The target is the psi subunit of DNA polymerase III from Vibrio. Its binding site is formed mainly by helices and loops, with hydrophobic side chains set among charged and polar ones.

Target sequence: MPNLNARAKLLAEMDIEQWQLLHAERLEGYQQPDISLPDSVKLLFVSPLVPAGQDAEFLQKVLKAMQLQLSDCRHLYPNQLSQLSQHQLQWVWFSACAPTTVEGVKEINSPALSDIDGHNQNRRQLWNQIQNNA

Starting minibinder, 82 residues: SLRSLLERAKDLADELTKSEFIRLLMFLMDVVDYLERKGVSKEIVKEIRDRISKIDKSFVKNPSPKTREEVKELIEMIIEQQ

A model of the two together, with the target as the first chain:
């Protein structure tokens, strides 16, 4: 794999920068700003884990099966959910964390993505939730 | 810095695996959301989002050389907003 160290460093720095982007406005005030999602975002993936590696590919597969694209999805950490304000969500997906009701939005609960991909019972439970709420 | 990170992402775009490329797209989605909060015009934000959506739809397996060029052009457009 060419440039393995440079690619690994890039990915690690993206994780750090993503965190800083979500908190950039804190430097101008003491309160966390509201999070408004673009109207095109239909699924909110809430997890302490950022989808990466094979988990990111699995997430893409699940979204496509739901007739959604990656661009229709955003990730938030669980402690950011209280900041959510304006949105047009159809789905909220709690992965590896306790759920919190989002009014009017269909809910999916699962373990971590790595515990679904390759685990038949967990995959079945995930798809049952999607089908029962679709 | 965000600009420095984006320049390196552009330089490495041809060498990313599929999973790394997906991660980059998700990162760029967060970057454009940030640009919108910082007051970048709605027209520019929409163009960036339309390009992300097109790139997202363009690959099922490994992204093609054409898809990788599209992400490099998108990163250049984003850098111009810095």
């Amino acid at each position: 794999m060419p440039n393995l160290n440079a690619r690994a460093k890039l990915l690690a720095e993206m994780d750090i920068e993503q965190w800083q982007l979500l908190h950039a406005e804190r430097l101008e005030g003491y309160q966390q700003p509201d999070i408004s999602l673009p109207d095109s975002v239909k699924l909110l993936f809430v997890s302490p884990l950022v989808p990466a590696g094979q988990d990111a590919e699995f997430l893409q597969k699940v979204l496509k099966a739901m007739q959604l694209q990656l661009s229709d999805c955003r990730h938030l950490y669980p402690n950011q959910l209280s900041q959510l304000s304006q949105h047009q969500l159809q789905w909220v997906w709690f992965s590896a964390c306790a759920p919190t009701t989002v009014e009017g939005v269909k809910e999916i609960n699962s373990p971590a993505l790595s515990d679904i991909d390759g685990h038949n019972q967990n995959r079945r439970q995930l798809w049952n939730q999607i089908q029962n709420n679709a | 810095s965000l600009r420095s990170l984006l320049e390196r992402a552009k330089d490495l775009a041809d060498e990313l695996t599929k999973s790394e490329f997906i991660r980059l797209l998700m990162f760029l989605m967060d970057v454009v959301d940030y640009l919108e909060r910082k007051g970048v015009s709605k027209e520019i934000v929409k163009e960036i989002r339309d390009r992300i959506s097109k790139i997202d739809k363009s690959f099922v397996k490994n992204p093609s050389p054409k898809t990788r060029e599209e992400v490099k052009e998108l990163i250049e457009m984003i850098i111009e907003q810095q």

All structures and binding outcomes here come from computed models of the complex, not from measurements. Each mutant carries substitutions in the binder and is compared with the working design, the best one so far.

True or false: compared with the starting design, I22M changes binding to the target very little.

Result: False; predicted binding deteriorates. In binder helix 2, methionine meets the same target residues as isoleucine: Ala56, Glu57, Gln60 and Leu70. However, binder Ser19 loses a backbone hydrogen bond with target Glu57, so the shorter, branched side chain may seat this helix better.

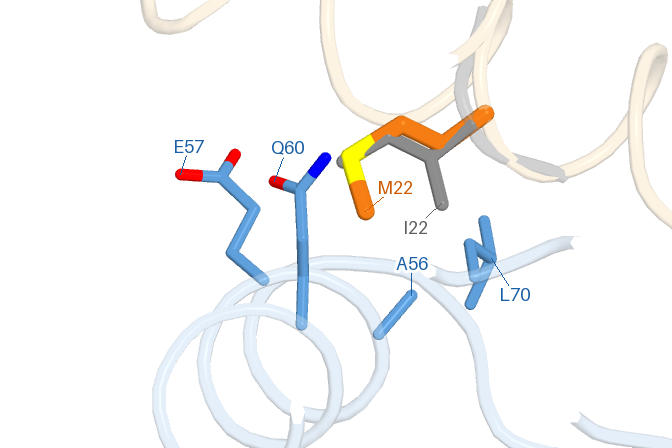
I22M beside target Ala56, Glu57, Gln60 and Leu70, with the old side chain gray, the new one orange and target residues blue. These views use one predicted model apiece and draw its polar contacts as dashes; only those that persist from model to model count as bonds in the text.

Does L12I undermine what the working design already does well?

Result: No, it is predicted to keep pace. Isoleucine in binder helix 1 retains target Arg7 and Leu10 but gives up Asn3 and Ala6, suggesting that the latter pair matters little. Without a gain, the substitution is not kept.

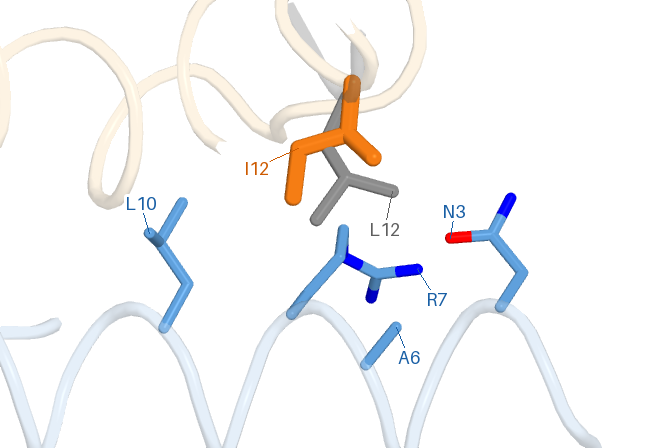
L12I with target Asn3, Ala6, Arg7 and Leu10.

Could F59A weaken the interaction with the target?

Result: Unlikely; it is expected to stay similar. Binder Phe59, in a loop, only grazes target Gln60 and Lys64, and alanine still grazes Gln60. The ring apparently adds little to the interface.

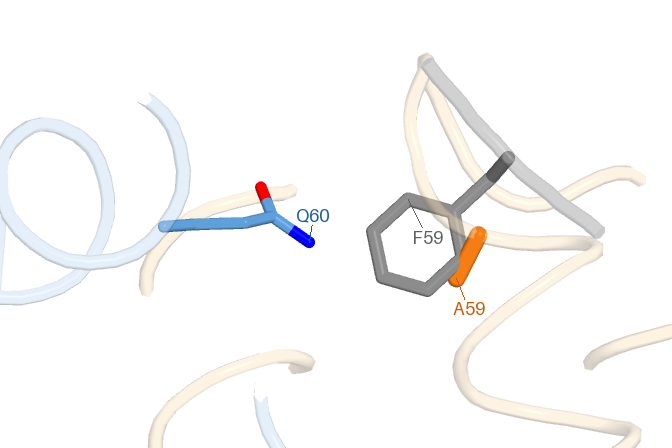
F59A beside target Gln60.

Does L12A+M26E render the binder less effective?

Result: Yes, far less effective in the prediction, which finds no reliable placement for it. Binder Leu12 normally rests against target Arg7 and Leu10, among others, and binder Met26, in helix 2, against target Pro51. Shrinking one hydrophobic side chain and charging the other could each be costly, but their effects cannot be separated.

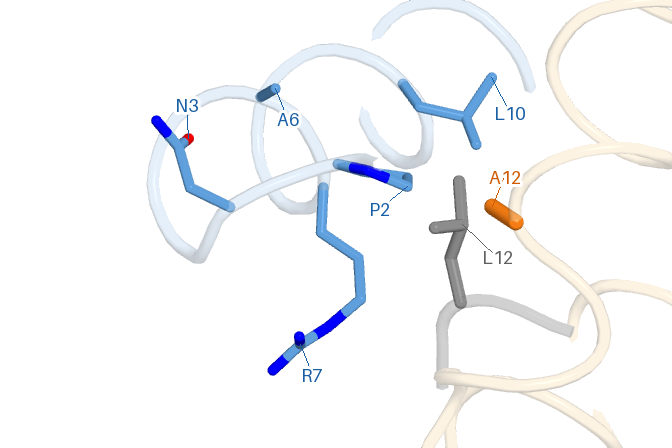
The L12A site with target Asn3, Ala6, Arg7 and Leu10.

Suppose L2Y+R49Y were present. Would this become a poorer binder?

Result: Yes, a poorer one, as modelled. Binder Tyr2, in helix 1, adds a backbone hydrogen bond with target Glu17 and reaches target Leu21. Binder Tyr49, in helix 3, stays against target Pro38 and removes a like charge near target Arg74. These seemingly helpful changes do not explain the decline.

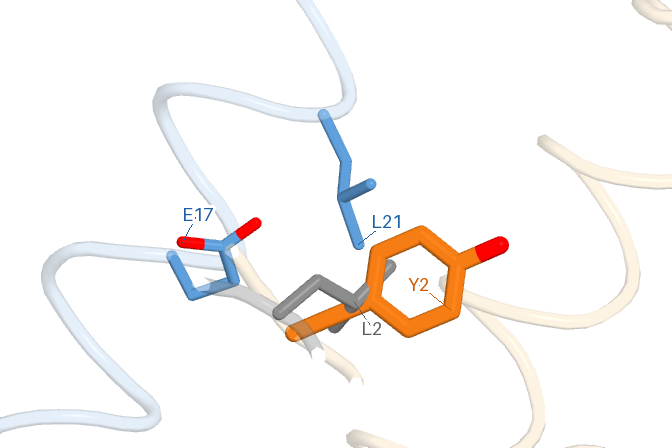
L2Y near target Glu17 and Leu21.

True or false: L2V+L16T changes binding very little.

Result: True, by prediction. Binder Val2 still lies against target Glu17, while binder Thr16, in a loop, only brushes target Arg7, which leucine contacts more fully. Smaller side chains seem tolerated at both positions.

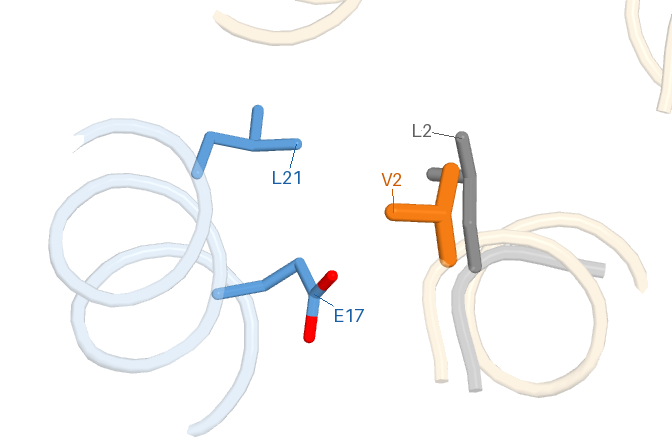
L2V with target Glu17 and Leu21.

Does L2Y+A9M undermine the working design?

Result: No, its computed binding keeps pace. In helix 1, binder Tyr2 adds target Leu21, and binder Met9 extends from target Leu10 to Met14, yet the extra contact brings no clear benefit.

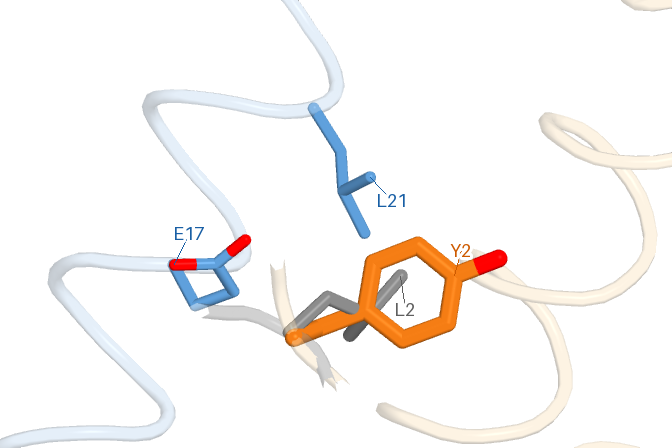
L2Y alongside target Glu17 and Leu21.

Could R37F weaken the interaction?

Result: Unlikely; the model suggests it stays similar. Binder Arg37, in helix 2, hydrogen-bonds to the backbone of target Leu21 and forms a salt bridge with target Glu25. Phenylalanine simply leans on that glutamate, so those polar links appear replaceable.

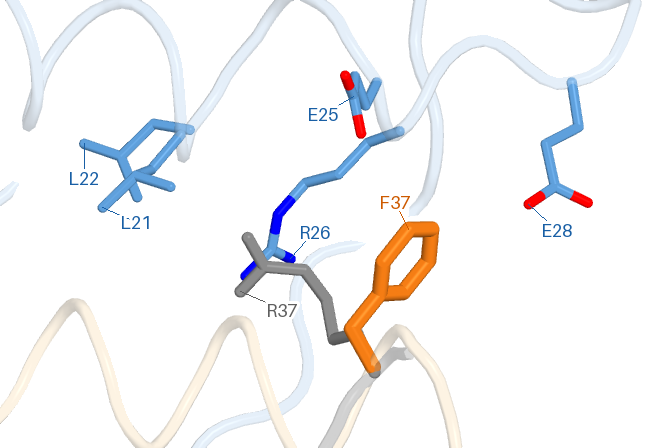
R37F among target Leu21, Leu22, Glu25 and Arg26.

Does F27M+V60E make the binder less effective?

Result: No, it is predicted to be more effective, and becomes the working design. Binder Met27, in helix 2, keeps target Met14 and Gln18 but drops the ring's contact with target Glu17. Binder Glu60, in a loop, reaches target Lys64, whereas valine has no steady partner. A more flexible fit or charge attraction may outweigh the lost salt bridge between binder Arg37 and target Glu25.

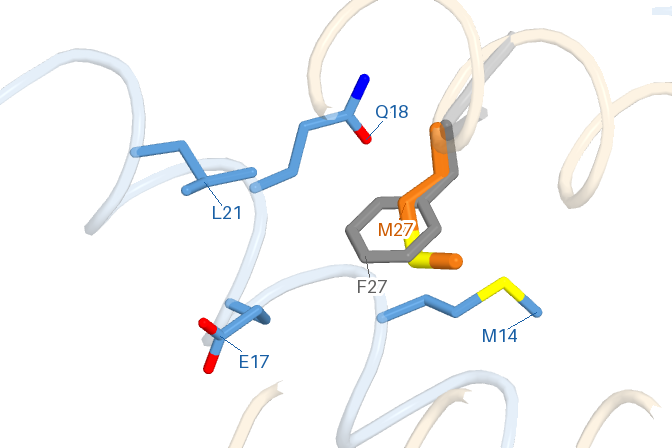
F27M with target Met14, Glu17, Gln18 and Leu21.

Suppose R37H+E60A were present. Would binding be poorer?

Result: No, it is modelled as about as good as before. Binder His37 hydrogen-bonds to target Glu25 instead of the Leu21 backbone, and binder Ala60 scarcely reaches target Lys64. This hints that binder Glu60 is dispensable, although the histidine could be compensating.

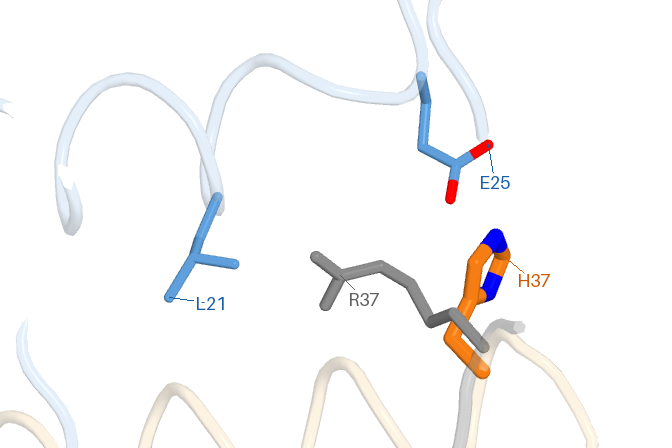
R37H beside target Leu21 and Glu25.

True or false: E20W makes very little difference to binding.

Result: False; computed binding deteriorates. Binder Glu20, in helix 2, forms a salt bridge with target Arg7 and touches target Leu11. Tryptophan keeps only the leucine contact, and binder Leu5 and Ala9 lose target Leu10. The missing charge pair is a likely cause, perhaps along with the ring's bulk.

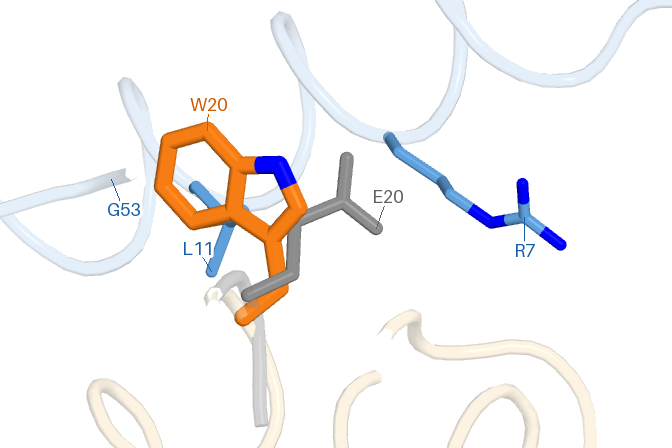
E20W with target Arg7, Leu11 and Gly53.

Does L16V undermine what the working design does well?

Result: No, it builds on it in the prediction and is carried forward. Leucine in this binder loop only skims target Arg7 and Leu10, and valine skims Arg7 alone. The contacts do not account for the gain.

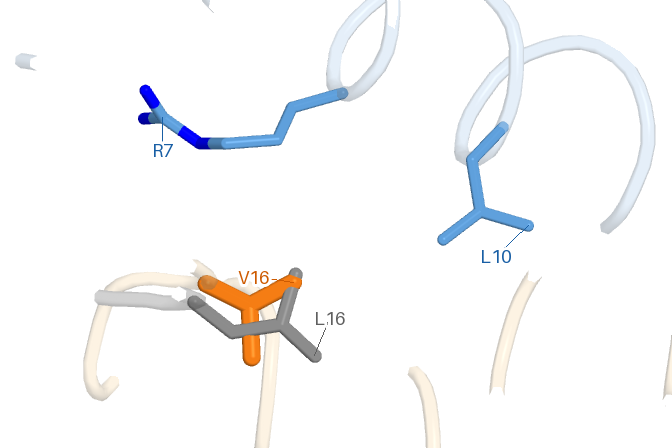
L16V near target Arg7 and Leu10.

Could L5F+E60A weaken the interaction?

Result: Unlikely; predicted binding stays similar. Binder Phe5, in helix 1, keeps target Met14 and Glu17 but loses Glu13. Alanine removes the salt bridge that binder Glu60 now makes with target Lys64, again suggesting that this pairing is not essential.

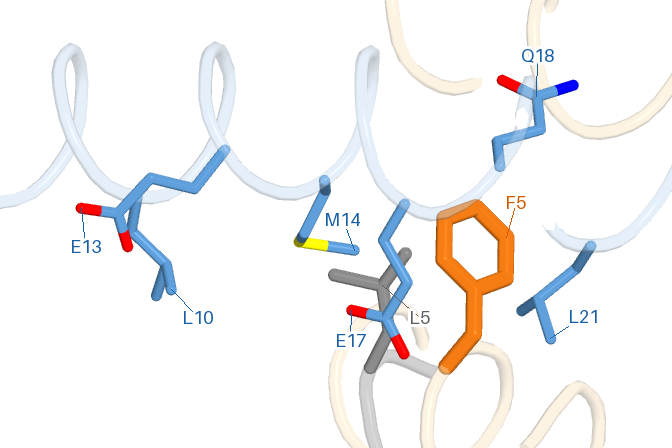
L5F among target Leu10, Glu13, Met14 and Glu17.

Does L2K+K57L render the binder less effective?

Result: No, more effective as modelled, and both substitutions are kept. Binder position 2 shifts from target Glu17 to Leu21, while binder loop position 57 leaves target Gln69 for Gln60 and Leu70. Helix 1 also finds new partners, with binder Arg8 pairing with target Glu17 and binder Leu5 meeting target Gln18. Either this rearrangement or the new leucine's hydrophobic contact could underlie the gain.

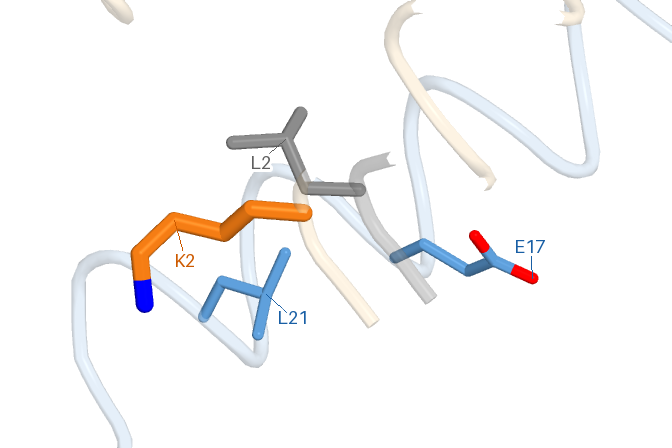
L2K with target Glu17 and Leu21.

Suppose E15P were present. Would this become a poorer binder?

Result: Yes, a far poorer one by prediction. Binder Glu15, at the end of helix 1, hardly contacts target Pro2 and Arg7. The mutant gains a backbone hydrogen bond with that arginine, but loses the salt bridge from binder Arg8 to target Glu17 and the backbone hydrogen bond between binder Met27 and target Gln18. Proline restricts the backbone and may reposition the helix.

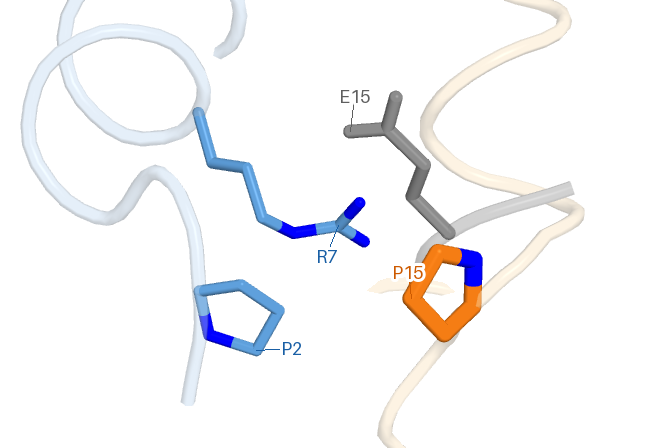
E15P beside target Pro2 and Arg7.

True or false: K2I+M27F changes binding very little.

Result: False; predicted binding deteriorates sharply. Binder Ile2 and Phe27 both pick up target Glu17, which loses its salt bridge with binder Arg8. The ring also lacks methionine's contact with target Asp15 and its backbone hydrogen bond with target Gln18. Nonpolar groups may be crowding the glutamate, though neither substitution can be blamed alone.

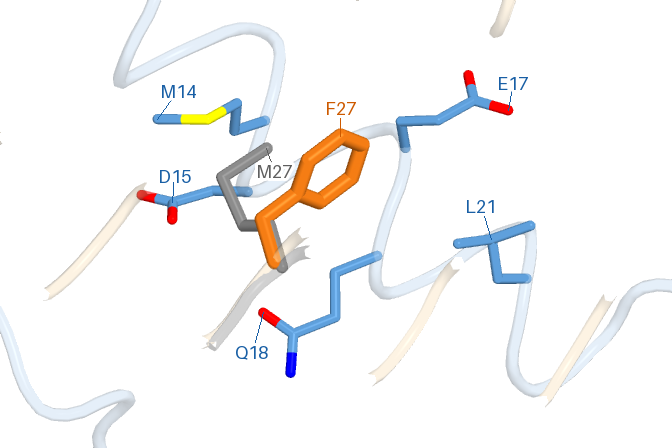
M27F with target Met14, Asp15, Glu17 and Gln18.

Does R8F+V31T undermine the working design?

Result: Yes, it is predicted to undermine it severely. Binder Phe8 rests on target Leu10 and cannot replace arginine's salt bridge with target Glu17. In helix 2, binder Thr31 loses valine's contact with target Gln18 and only brushes target Leu21. Either loss could contribute.

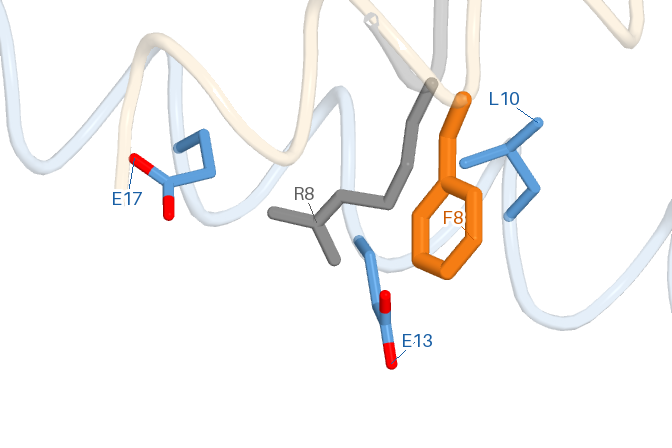
R8F near target Leu10, Glu13 and Glu17.

The best design overall carries L2K+L16V+F27M+K57L+V60E. It is predicted to bind far better than the start, and its interface is modelled with confidence.

Final sequence: SKRSLLERAKDLADEVTKSEFIRLLMMLMDVVDYLERKGVSKEIVKEIRDRISKIDLSFEKNPSPKTREEVKELIEMIIEQQ

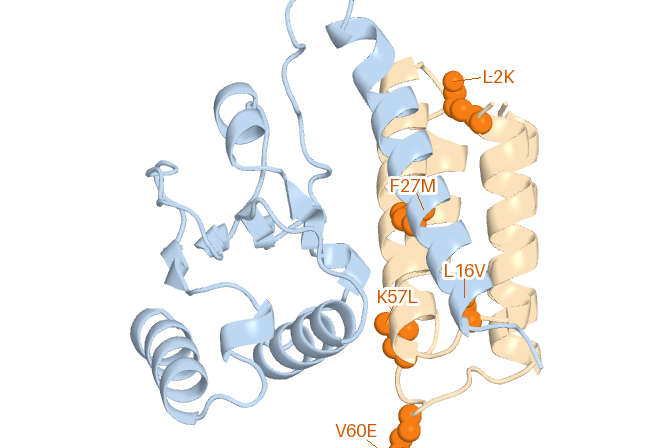
The final complex, with the target pale blue, the binder pale orange and side chains that differ from the start as orange spheres.

The predictions favor a binder whose helix 2 combines hydrophobic contact with matched charges. Binder Ile22, Leu25, Met26 and Met29 gather around target Leu70, joined by binder Leu57 from a loop. Binder Glu20, Arg23 and Asp33 pair with target Arg7, Asp15 and Arg74, respectively, and binder Met27, Asp30 and Val31 engage target Gln18. Along helix 1, the favored arrangement puts binder Lys2 by target Leu21, binder Leu5 and Leu12 on target Met14, and binder Arg8 opposite target Glu17, with valine following at binder position 16.

Binder positions 37, 59 and 60 appear tolerant. The models argue against methionine at binder position 22, tryptophan at 20 and proline at 15. They also disfavor L12A+M26E, L2Y+R49Y, K2I+M27F and R8F+V31T, each judged as a pair. Preserving the hydrophobic anchors and the charge pairs with target Arg7 and Glu17 looks more useful than simply adding contacts.